The target is an HTH gntR-type domain-containing protein, possibly a single domain of it.

Target sequence: MSSAGQPGRSAMPIPMSSRQIADDLTARIRSSEYPPGSKLPSLRELADLYSVSVSTIQRALELTRDRGLTVGRAGAGVYVAEA

Starting nanobody, numbered sequentially: QVQLQESGGGLVQAGGSLRLSCAASGHTDDIFIMGWFRQAPGKEREFVGAITFLSGSTSYADSVKDRFTISRDNAKNTVYLEMNNLKPEDTAVYYCAARVFRRTGGGIFETEDYWGQGTQVTVSS

All structures, and all gains, losses and ties in binding, are computational estimates rather than measurements.

The first round changed the binder's F to L at position 32 (CDR1) and L to P at position 54 (CDR2). Predicted association was on par with the starting design, which remained the baseline. The pose shifted: binder residue 32 traded the target's R28 and L49 for M16 and D24, keeping Y50, while the proline settled against target D24.

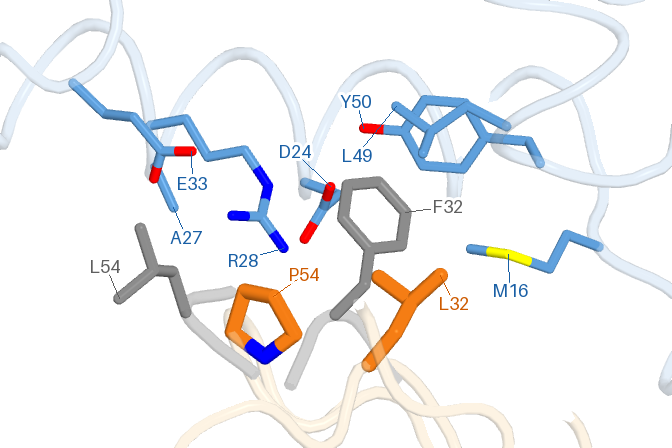
F to L at 32 and L to P at 54 near target M16, D24 and Y50, with old side chains gray, new ones orange and target residues blue. The close-ups each come from a single predicted structure, whose polar contacts are dashed; the text goes by what most predictions agree on, which may be fewer bonds.

Round two, S to K at position 59 (CDR2) and D to F at position 113 (CDR3), gave weaker computed binding. The original residues had hydrogen-bonded to the target backbone at P15 and M12, respectively. The variant could not be placed reliably, leaving the cause unclear.

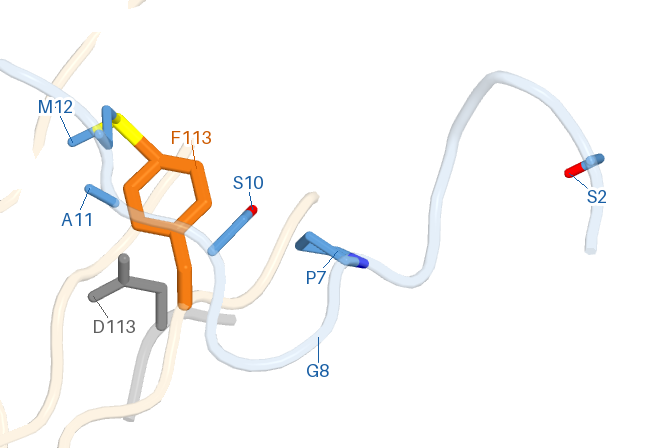
D to F at 113, with target S10 and M12.

For T to I at position 111 in CDR3, the predicted outlook was neutral. Both side chains lay against target D48 and L49, so the extra hydrocarbon found no new partner.

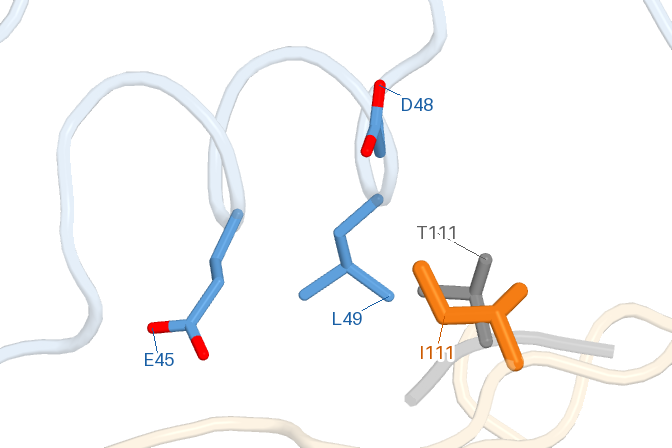
T to I at 111, with target D48 and L49.

Round four made F to L at position 32 alone. This was predicted to render the binder far more potent, and it became the baseline. Phenylalanine had touched target R28, L49 and Y50, with a backbone hydrogen bond to R28; leucine sat against M16 and Y50. The smaller side chain apparently let the binder reseat, bringing its I33 to target M16 and its framework F37 to I14. By comparison, the first round's proline seemed to have cancelled this benefit.

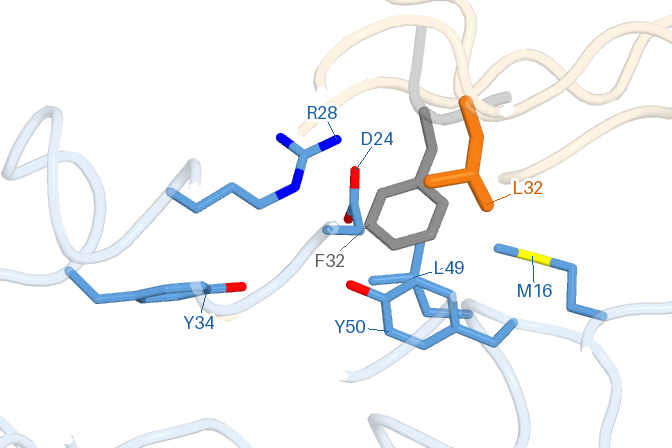
F to L at 32, with target M16, R28 and Y50.

With T to V at position 111 and E to N at position 112, modelled association was favored, and both CDR3 substitutions were carried forward. Valine kept threonine's contact with target L49, a suitably nonpolar partner, while neither residue at 112 had a stable contact. Elsewhere, binder D30 gained a salt bridge to target R28. Neither substitution could be credited separately.

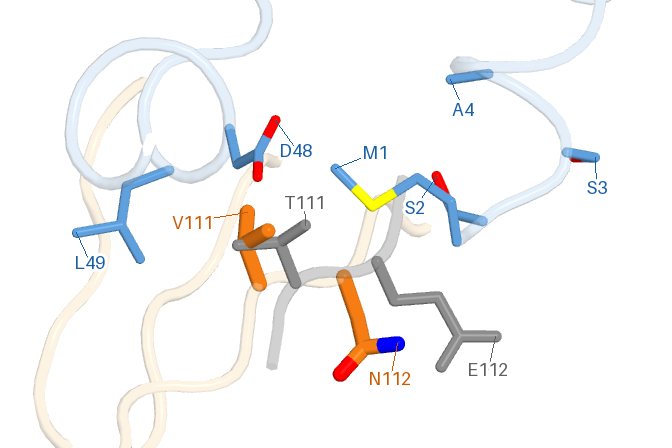
T to V at 111 and E to N at 112, with target D48 and L49.

Round six paired D to S at position 30 with I to L at position 33, both in CDR1, and computed binding was much weaker. Serine gave up the salt bridge to target R28. Leucine still reached target I14 and M16, but the pose moved, so the lost charge, the altered branching or both could have been responsible.

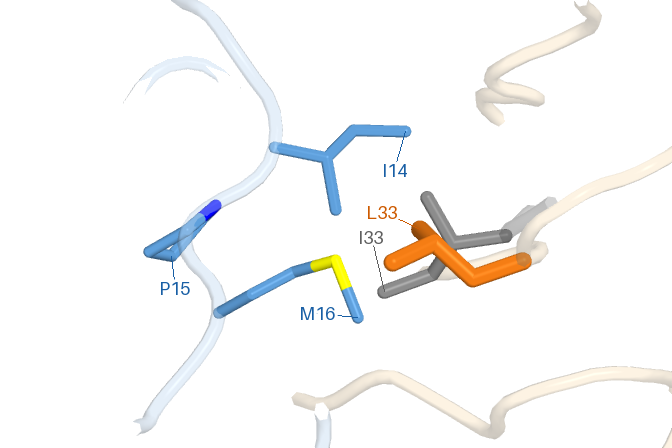
I to L at 33, with target I14 and M16.

For T to D at position 52 (CDR2) and D to E at position 113, the predicted outlook was strongly negative. Threonine had rested against target Q20, whereas aspartate sat beside D24, where like charges probably repelled. Glutamate at 113 gained a hydrogen bond to the target's I14 backbone, evidently not enough to rescue the pair.

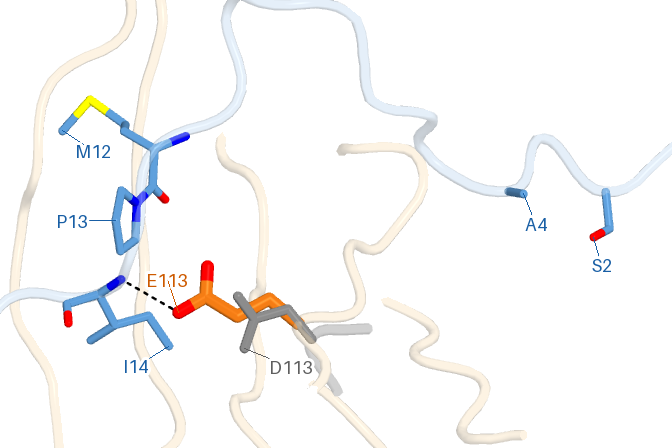
D to E at 113, with target P13 and I14.

Round eight, L to V at position 32 and L to S at position 54, was predicted to make the binder more potent and became the baseline. Both side chains lost contacts: valine kept only target M16, giving up D24 and Y50, and serine merely grazed the helix where leucine had met A27 and R28. Less bulk may have helped neighbors settle, since binder S57, R99 and D113 gained hydrogen bonds to target Q20, S51 and G8, respectively.

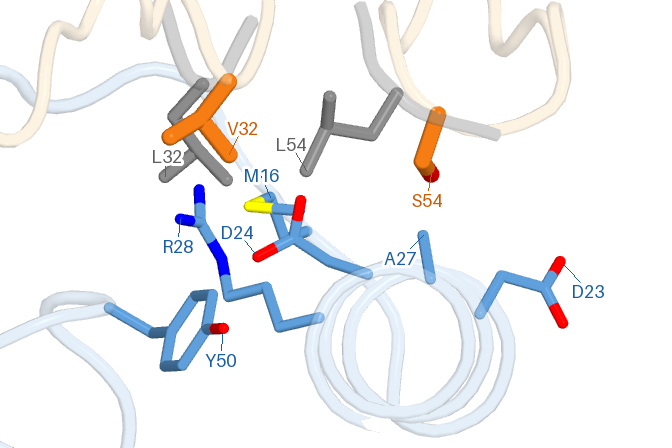
L to V at 32 and L to S at 54, with target M16, A27 and R28.

With V to L at position 32 and F to V at position 101 (CDR3), predicted association was strongly disfavored. Leucine recovered target D24 and Y50, but where the phenylalanine ring had spanned target R28, L49 and Y50, valine reached only L49.

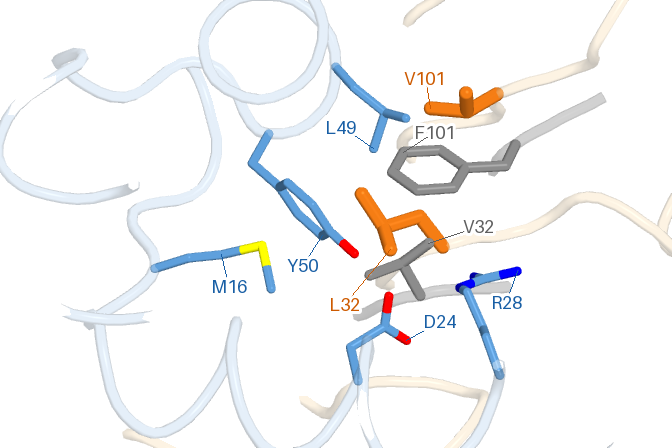
V to L at 32 and F to V at 101, with target R28, L49 and Y50.

Round ten made F to V at position 101 alone, and computed binding was again much weaker. This time valine stayed with target R28, adding a backbone hydrogen bond but losing L49 and Y50. It seemed too small to cover a patch that the aromatic ring could bridge.

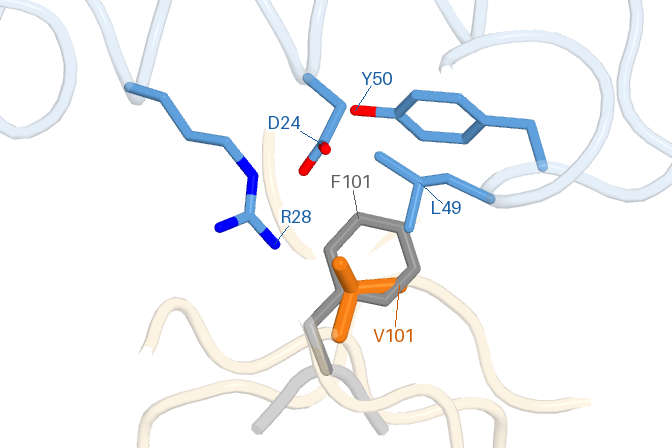
F to V at 101, with target R28, L49 and Y50.

For F to S at position 109 and N to I at position 112, both in CDR3, the modelled outlook was neutral, and the baseline stood. Serine lost the ring's contacts with target Y34 and L49, while isoleucine leaned more firmly on target P7, perhaps compensating. Binder D30 also lost its salt bridge, so that loss alone need not mean a poorer prediction.

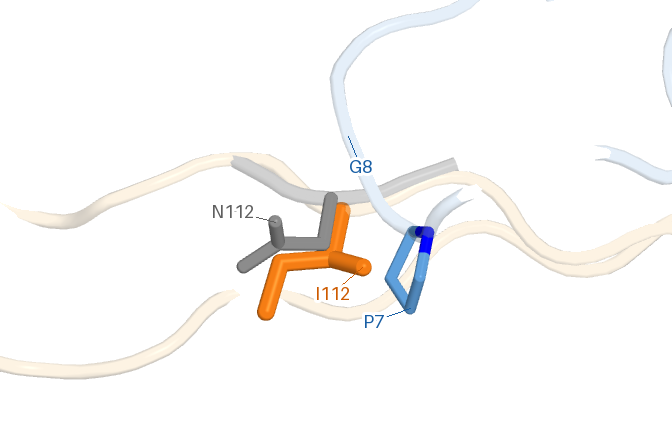
N to I at 112, with target P7 and G8.

Round twelve, S to R at position 54 and I to G at position 108 (CDR3), was predicted to leave the binder far less potent. Arginine formed a salt bridge with target E33 but also brought its positive charge close to R28. Position 108 had no lasting contact either way, though glycine may have loosened the loop.

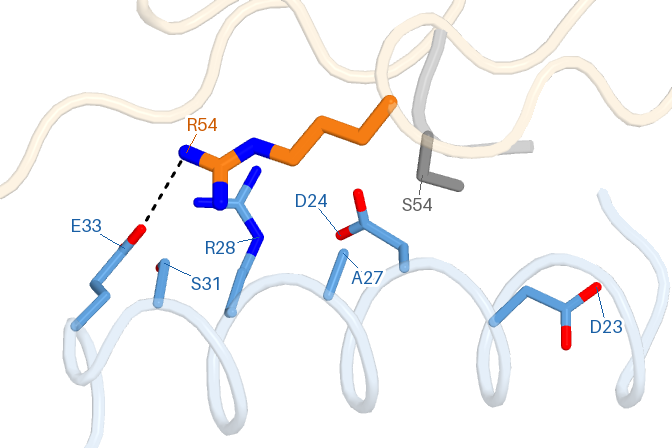
S to R at 54, with target R28 and E33.

With S to R at position 55 (CDR2) and D to R at position 113, computed association was strongly disfavored. Arginine 55 replaced a hydrogen bond to target D23 with a salt bridge, but approached the like-charged target R30. Arginine 113 abandoned aspartate's hydrogen bonds to the target backbone at G8 and S10, perhaps repelled by the intervening R9.

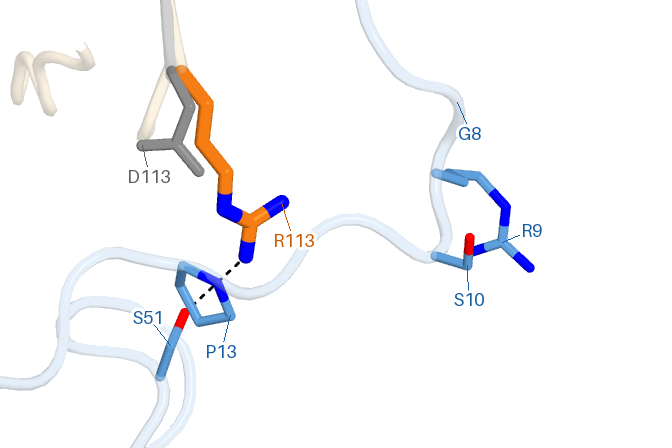
D to R at 113, with target G8, R9 and S10.

Round fourteen, R to G at position 99 in CDR3, gave much weaker computed binding. Arginine had hydrogen-bonded to target S51 and the backbone of L49 and Y50, at a helix end where exposed carbonyls welcome a positive donor. Glycine only brushed target I14, and those bonds had apparently been worth more than relief from the nearby charge of target R9.

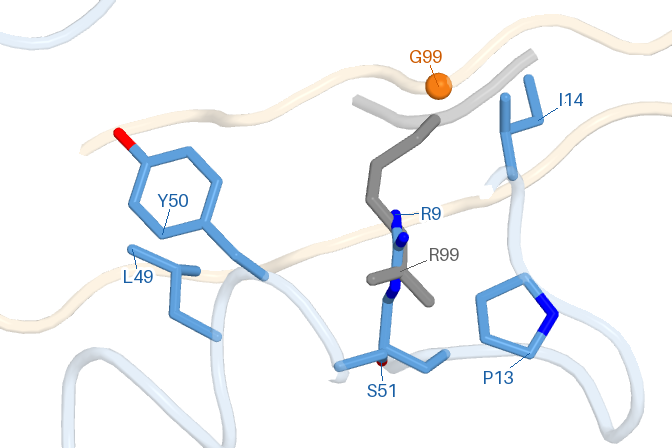
R to G at 99, with target L49, Y50 and S51.

For G to N at position 35 (CDR1) and F to L at position 101, the predicted outlook was strongly negative. Residue 35 hardly reached target I14 in either form. Leucine retained only target L49 and the pose shifted, consistent with a need for the ring, although the asparagine may have contributed.

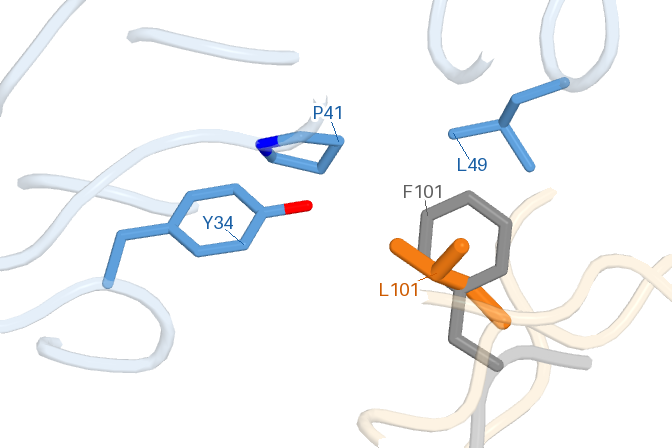
F to L at 101, with the old binder laid onto the new pose and target Y34, P41 and L49.

Round sixteen, F to W at position 109 and V to I at position 111, was predicted to make the binder much less potent. Tryptophan added target P41 to its contacts, while isoleucine kept L49 but lost R9. Binder R99 lost its bond to the target's Y50 backbone, so the combined bulk may have displaced the loop.

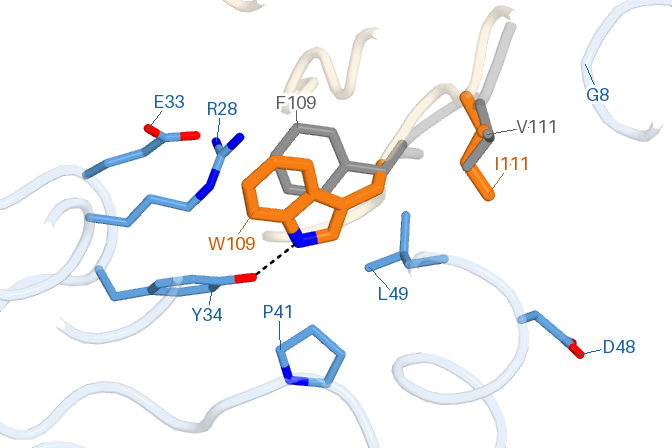
F to W at 109 and V to I at 111, with target Y34, P41 and L49.

With S to D at position 57 (CDR2) and D to S at position 113, modelled association was strongly disfavored. Aspartate 57 preserved the hydrogen bond to target Q20, but serine 113 let go of the target's G8 to S10 stretch. That was the more visible loss, though the added charge at 57 could also have mattered.

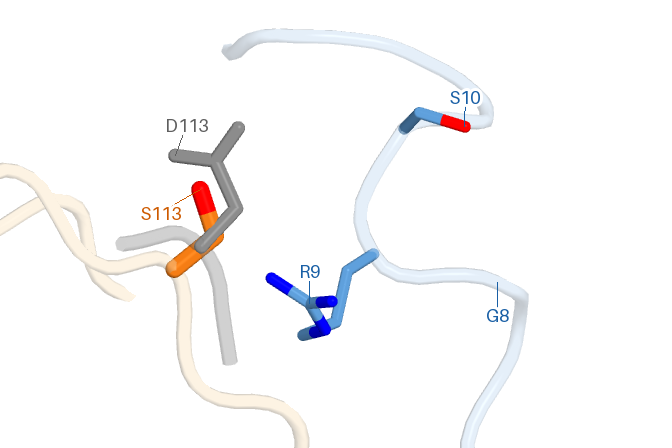
D to S at 113, with target G8, R9 and S10.

The best design was that of round eight, carrying V32, S54, V111 and N112. It had a confidently modelled interface and was predicted to bind far better than the starting nanobody.

Final sequence: QVQLQESGGGLVQAGGSLRLSCAASGHTDDIVIMGWFRQAPGKEREFVGAITFSSGSTSYADSVKDRFTISRDNAKNTVYLEMNNLKPEDTAVYYCAARVFRRTGGGIFEVNDYWGQGTQVTVSS

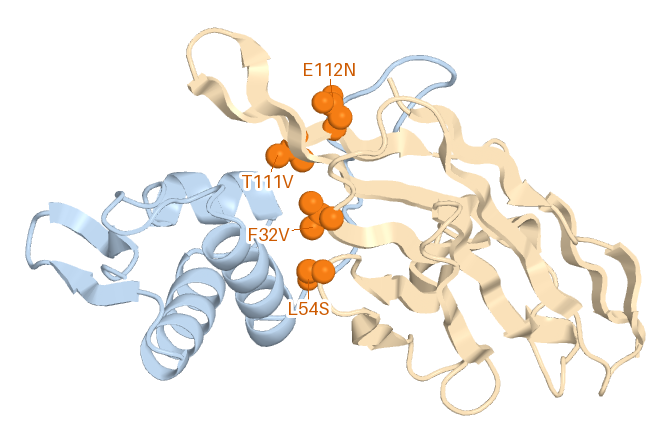
The final complex, with the target pale blue, the binder pale orange and side chains that differ from the start as orange spheres.

Against this target, the predictions favor a modest aliphatic side chain at binder position 32 facing target M16, with binder I33 and F37 covering target M12, I14 and M16. The clearest CDR3 preferences are an aromatic ring at 101 across target R28, L49 and Y50, and arginine at 99 bonding to that helix end. Aspartate at 113 along target G8 to S10, and at 30 opposite R28, also appear useful, though both were changed only in pairs.

Small, neutral polar residues at binder positions 52, 54, 55 and 57 appear to suit the target helix bearing Q20, D23 and D24, as valine at 111 suits target L49. The predictions argue against shrinking 99 or 101, enlarging 109 and 111 together, and placing new charges in CDR2, where the target's acidic and basic residues lie close enough that a salt bridge can bring a repulsion with it.